Design review of a minibinder against a Thraustochytriaceae CoA-binding domain

A phenylalanine is the only aromatic residue at this site on the CoA-binding domain-containing protein from Thraustochytriaceae. It sits on a helix and shares the surface with loops rich in glycine and proline, a few aliphatic side chains and several charged ones. The sequence used may be one domain of the full protein.

Target sequence: MSLIQDFLACDSFAVVGASSDRNKFGNKCLRKYMEKGLEVVPIHPKETTVEGLAVKQLKDLENPANIGVSIVTPPSVTVKVIEEAKSLGFTHLWLQPGAESTEVVQKANDLGLELIYGGPCILVTLGNNPLKKMLVGKTCAIS

Starting design, an 88-residue minibinder: GIPELYRIKSALFKKAFALDERMDPYKDRIKELERLMAESGGNGNFMEWLRQKMENQRKVRKLGRKKAPVVRQIYMVMYMLEQALAAQ

All structures and effects on binding come from a prediction model's assessment of the interface, and none is measured. Each mutant is compared with the parent sequence, meaning the best design up to that point.

1. D20Y, in the binder's first helix, is predicted to be deleterious. It replaces a small acid with a large aromatic ring. Neither the starting design nor the mutant can be placed reliably on the target, so contacts cannot explain the result, and Asp20 stays.

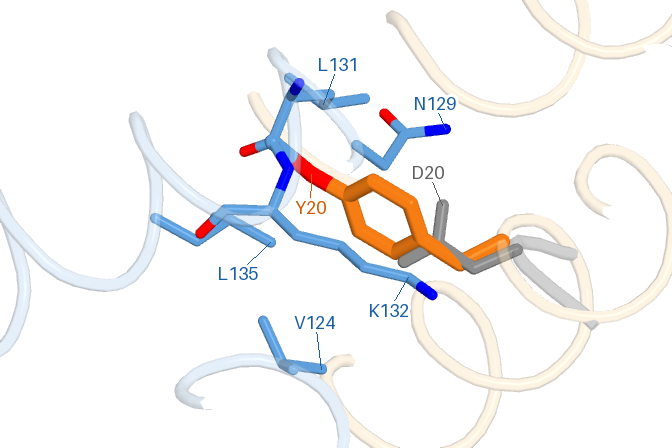
D20Y near target Val124, Leu131, Lys132 and Leu135, with the old binder laid onto the new pose, the old side chain in gray, the new one in orange and target residues in blue. Here and below, any dashes link polar atoms that lie close in one sampled model; the discussion ignores those that don't recur across predictions.

2. D20T, at the same position, has a negative predicted effect. Threonine removes the charge with little change in size, and the binding mode remains uncertain. Since two very different replacements both fall behind, the aspartate itself may be useful, and it is kept.

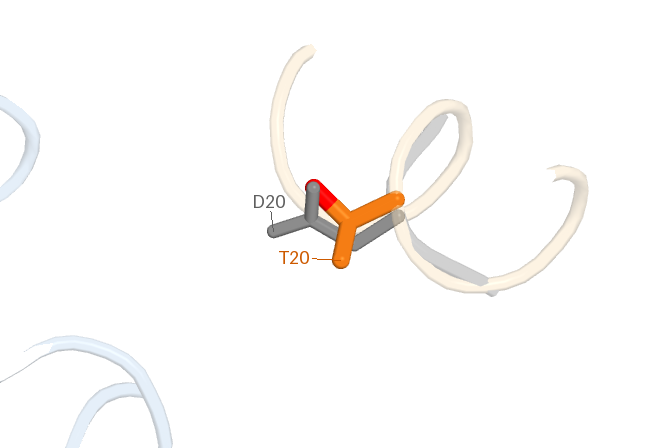
D20T with the old binder laid onto the new pose and no target residue near enough to draw.

3. For F17V, also in the first helix, the predicted effect is negative. Valine offers less hydrophobic surface than phenylalanine and is a poorer helix former. Either could matter, but there is no dependable complex in which to check, and the parent sequence is unchanged.

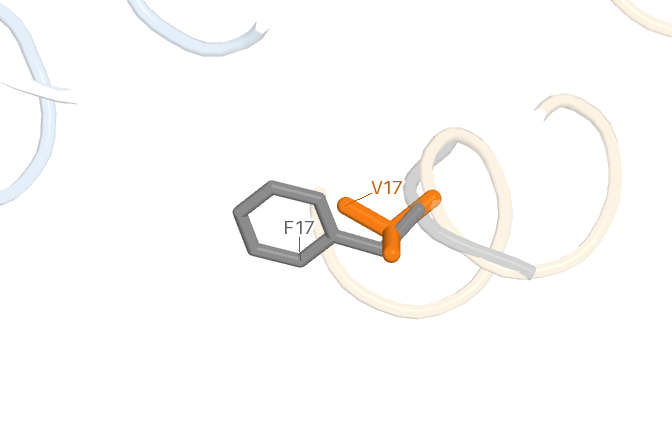
F17V with the old binder superimposed on the new pose and no target residue within drawing range.

4. F13Y and K27A together are predicted to be deleterious. One adds a hydroxyl to a ring in the first helix, and the other removes a positive charge farther along it. The binder's placement is unresolved before and after, so the loss cannot be traced to a contact or to either mutation. Both are dropped.

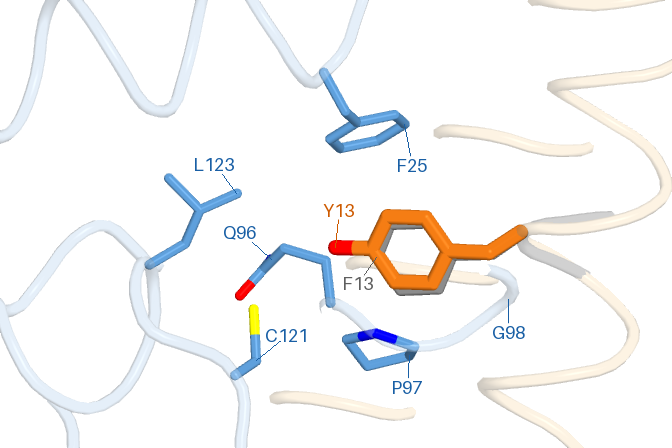
F13Y among target Phe25, Pro97, Gly98, Cys121 and Leu123.

5. K67R, in the second helix, is predicted to be beneficial. The binder now takes a well-defined position, with its Arg67 hydrogen bonding to the backbone of target Asn23. Arginine keeps the charge of lysine but has a longer reach and more hydrogen bond donors, which plausibly suits an exposed loop backbone. This mutant becomes the parent sequence.

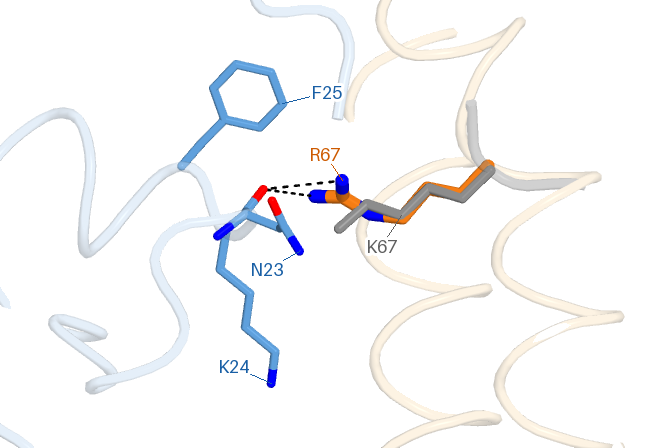
K67R beside target Asn23, Lys24 and Phe25.

6. The second-helix pair M76W and Y79F is predicted to be neutral. Binder residue 76 rests against target Leu131 as either methionine or tryptophan. Binder Phe79 keeps the tyrosine's contact with target Leu135 and adds one with Lys132. This patch may accept a range of hydrophobic shapes, although opposing effects could also cancel. Neither mutation is kept.

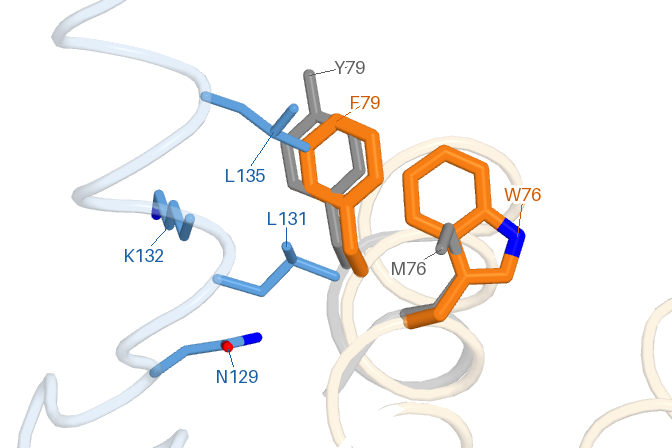
Y79F and M76W with target Asn129, Leu131, Lys132 and Leu135.

7. I74K has a strongly negative predicted effect. In the parent sequence, Ile74 of the second helix lies against target Phe25, whereas the mutant has no reliable placement. The likely cause is that a flexible, charged side chain is a poor substitute for a compact hydrocarbon covering that ring. Ile74 stays.

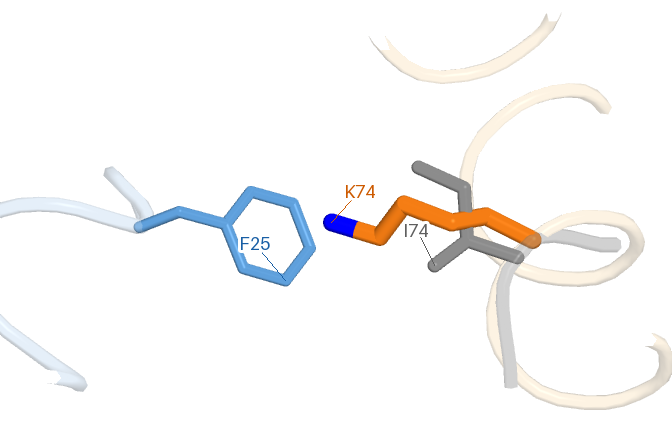
I74K and target Phe25, with the mutant laid onto the earlier design's pose.

8. Combining R67L with E82Q is predicted to be strongly deleterious. Leucine cannot make the side-chain hydrogen bond from binder Arg67 to the target Asn23 backbone, and glutamine cannot make the salt bridge from binder Glu82 to target Lys132. The defined binding mode disappears. The gain from K67R makes the lost arginine the likelier cause, but this pair does not isolate it. The parent sequence stands.

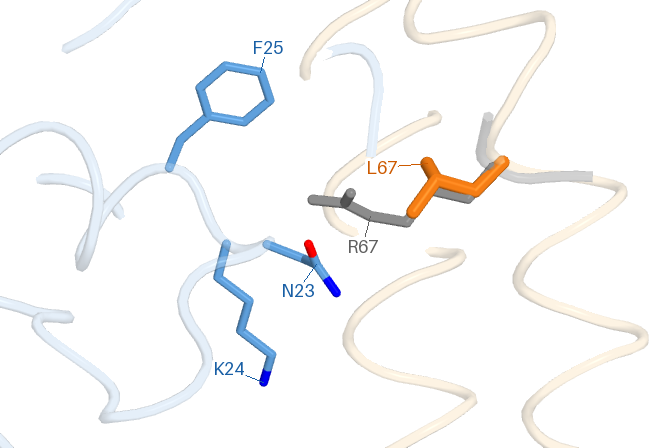
R67L near target Asn23, Lys24 and Phe25, with the mutant superimposed on the earlier design's pose.

9. The predicted effect of M78L is negative. Met78, in the binder's second helix, only grazes target Cys121, Val124 and Asn129, yet with leucine the complex becomes uncertain. Such light contacts do not readily explain the loss, though methionine's longer, unbranched chain may adapt better to this surface. Met78 is retained.

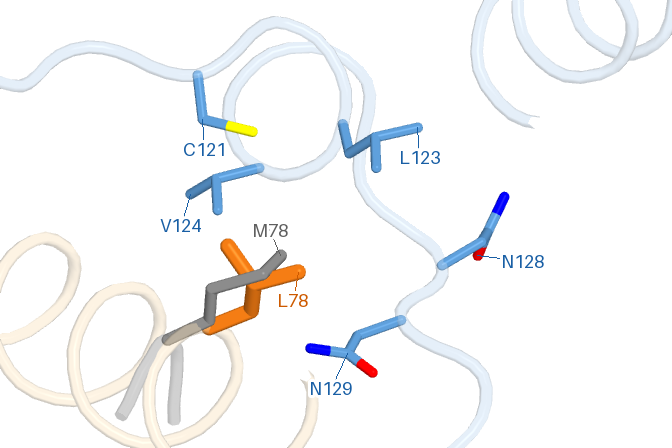
M78L with target Cys121, Leu123, Val124, Asn128 and Asn129.

10. A mutant carrying I74L and Y79W is predicted to be deleterious. Binder Ile74 and Tyr79 meet target Phe25 and Leu135 respectively, and after the change the binder cannot be positioned with confidence. Both replacements are hydrophobic, which suggests a problem of shape or size at one position or both. Neither goes forward.

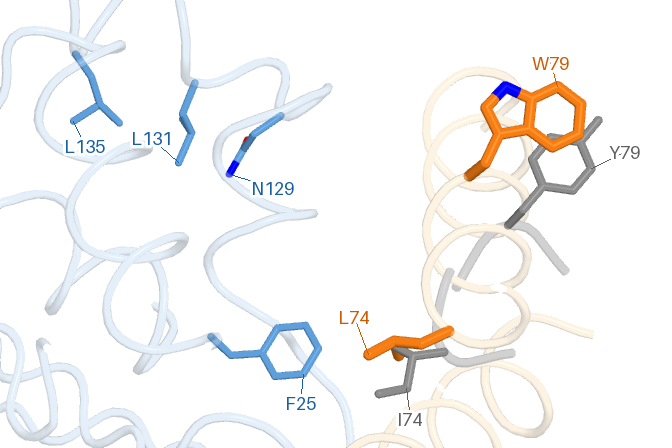
Y79W and I74L with target Phe25, Asn129, Leu131 and Leu135.

11. F13M together with E82Q has a positive predicted effect. Binder Met13 sits against target Phe25 and Pro97, as the phenylalanine does, while binder Gln82 trades the salt bridge to target Lys132 for a glancing contact with Val124. Elsewhere, binder Ser10 gains a hydrogen bond to the target Gly98 backbone, and binder Lys9 loses one to the target Gly119 backbone. A more pliable residue 13 may let the first helix settle differently, but the credit belongs to the pair. Both mutations enter the parent sequence.

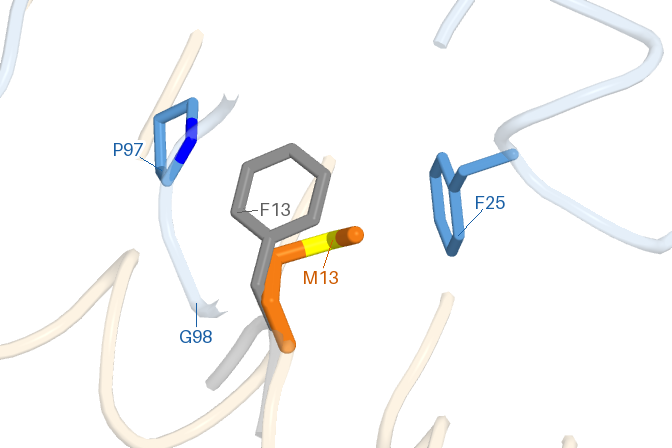
F13M beside target Phe25, Pro97 and Gly98.

12. M13F with M78I is predicted to be strongly deleterious. In the parent sequence, Met13 contacts target Phe25 and Pro97, and Met78 now lies against target Leu123 and Val124. The mutant has no settled binding mode. Phe13 supports a defined complex in earlier designs and M78L is unfavorable alone, so branching at position 78 is a reasonable but unproven suspect. Both methionines stay.

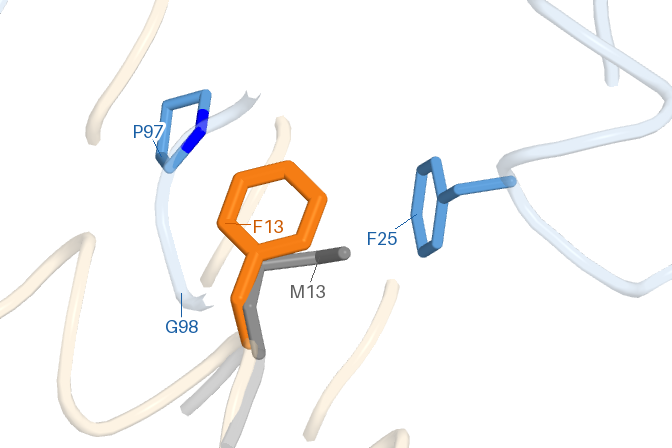
M13F beside target Phe25, Pro97 and Gly98.

13. For Y6T, near the start of the first helix, the predicted effect is negative. Binder Tyr6 lies on target Gly119, and threonine touches both Gly118 and Gly119, so the contacts alone do not account for the loss. A broad ring may cover this glycine loop better than a short side chain can. Tyr6 is kept.

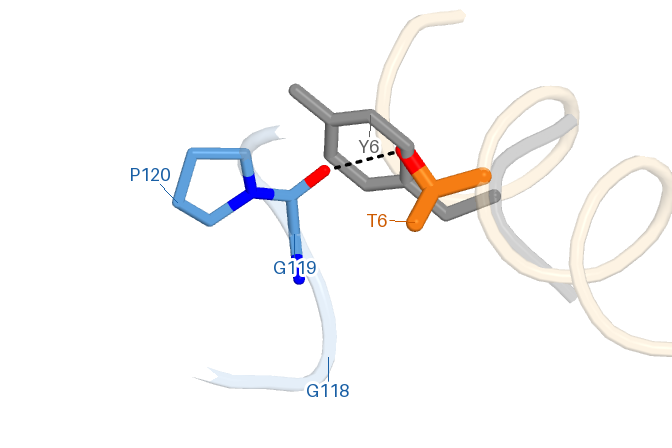
Y6T with target Gly118, Gly119 and Pro120.

14. M13L is predicted to be strongly deleterious. Binder Met13 fits against target Phe25 and Pro97, but with leucine the model no longer finds a trustworthy arrangement. Both methionine and phenylalanine can support a defined complex here, so leucine may lack the reach, or its forked end may fit poorly. The parent sequence keeps Met13.

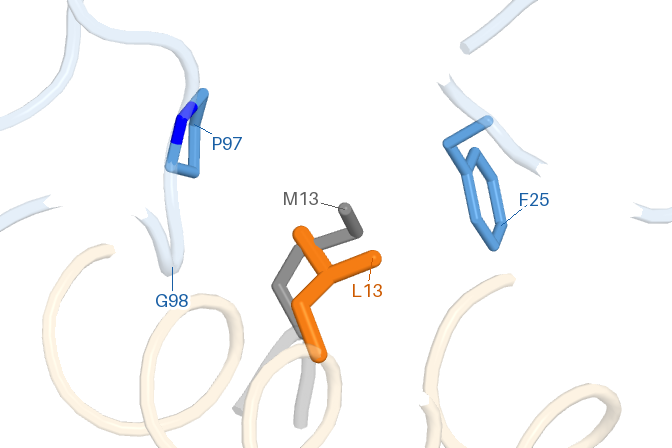
M13L beside target Phe25, Pro97 and Gly98.

15. E21M and Q82S, one in each helix, have a strongly negative predicted effect. Binder Glu21 leans on target Pro74 and binder Gln82 brushes target Val124, while the mutant's position is uncertain. The pair removes a charge and shortens a side chain, but these modest contacts neither explain so large a loss nor show which mutation causes it. Both are discarded.

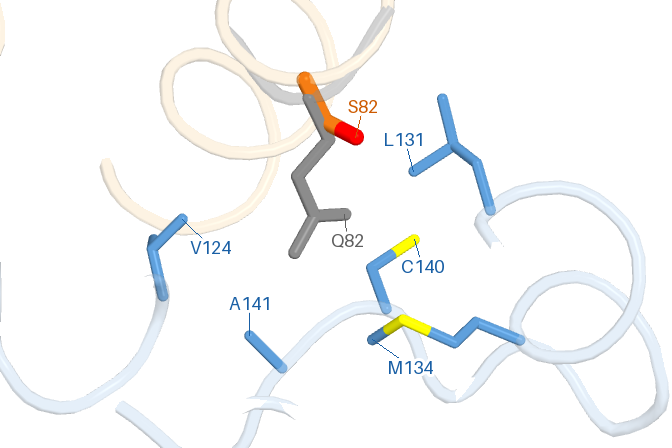
Q82S near target Val124, Leu131 and Met134, with the mutant laid onto the earlier design's pose.

16. The charge reversal K27E, in the first helix, is predicted to be deleterious. Binder Lys27 forms a salt bridge with target Asp21, and glutamate instead puts a negative charge near that acid. Exchanging attraction for repulsion is the probable cause, and Lys27 remains.

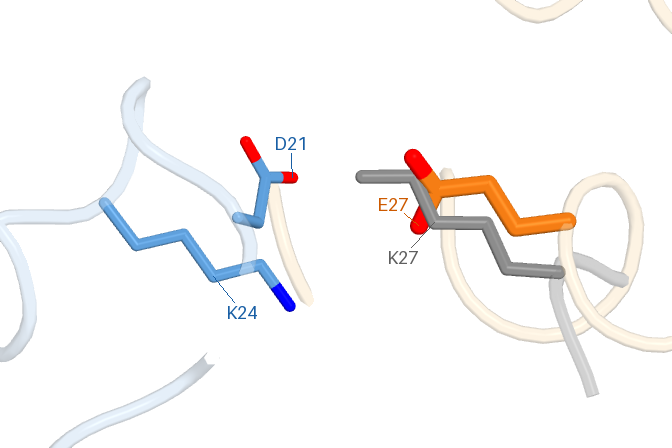
K27E with target Asp21 and Lys24.

17. K9L, in the first helix, has a strongly positive predicted effect. Binder Lys9 contacts target Pro97 and Cys121 without forming a salt bridge to the target. Leucine keeps only the Pro97 contact, and a salt bridge between binder Asp28 and target Lys46 is also lost, so added contacts are not the explanation. More plausibly, leucine covers the proline without the cost of partly burying a charge. This mutant becomes the parent sequence.

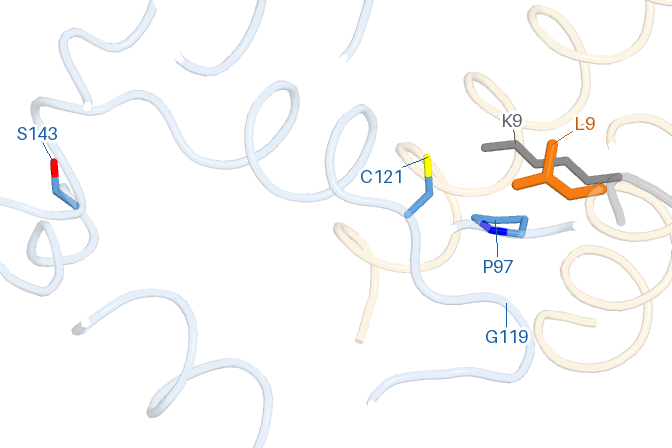
K9L with target Pro97, Gly119, Cys121 and Ser143.

18. K14M is predicted to be neutral. Binder Lys14, in the first helix, lies against target Gly98 and hydrogen bonds to the backbone of target Glu100. Methionine keeps the former contact and gives up the latter, suggesting that the hydrogen bond adds little or that nonpolar contact compensates. Lys14 stays.

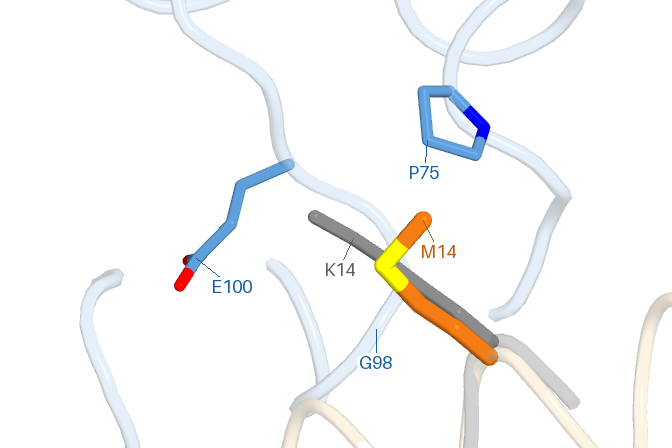
K14M with target Pro75, Gly98 and Glu100.

The best design overall is mutant 17, which carries K9L, F13M, K67R and E82Q. Its interface is modelled with confidence, and its predicted binding is far better than that of the starting design.

Final sequence: GIPELYRILSALMKKAFALDERMDPYKDRIKELERLMAESGGNGNFMEWLRQKMENQRKVRKLGRKRAPVVRQIYMVMYMLQQALAAQ

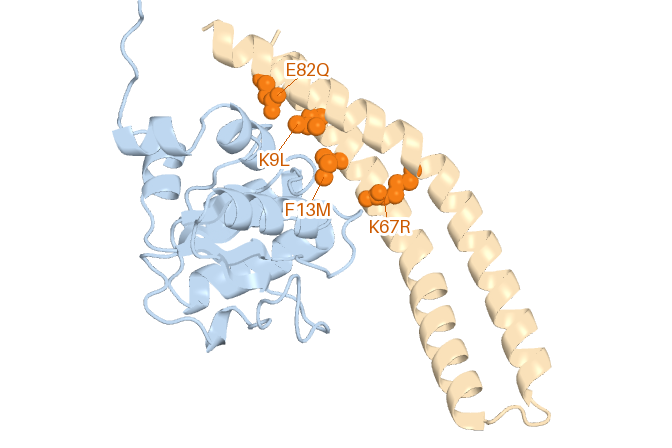
The whole final complex, with the target in pale blue, the binder in pale orange and the side chains that differ from the start as orange spheres.

The predictions favor a binder that covers target Phe25 and Pro97 with well-fitted nonpolar side chains from both helices. Binder Met13 touches both residues, Leu9 covers the proline, and Val71, Ile74 and Tyr75 gather around the phenylalanine, although positions 71 and 75 are untested. Beside this core, aromatic rings are preferred over smaller side chains on the target's loops: binder Tyr6 lies along target Gly118 to Pro120, and binder Phe17 meets target Val72 to Pro74 and Gly98. Unbranched Met78 appears to suit target Leu123 and Val124.

At the polar loop next to target Phe25, the predictions favor complementary partners. Binder Arg67 hydrogen bonds to the target Asn23 backbone, binder Lys27 pairs with target Asp21, and binder Asp20 and the untested Asp24 meet target Lys24. Binder position 14 tolerates methionine, and positions 76 and 79 tolerate tryptophan and phenylalanine together, without predicted gain.

The changes to avoid in the binder, on these predictions, are lysine at 9 or 74, an acid at 27, smaller side chains at 6 or 17, and tyrosine or threonine at 20. Even the usually conservative exchange of methionine for leucine is disfavored at 13 and 78, where this target appears to need a particular shape as well as hydrophobicity.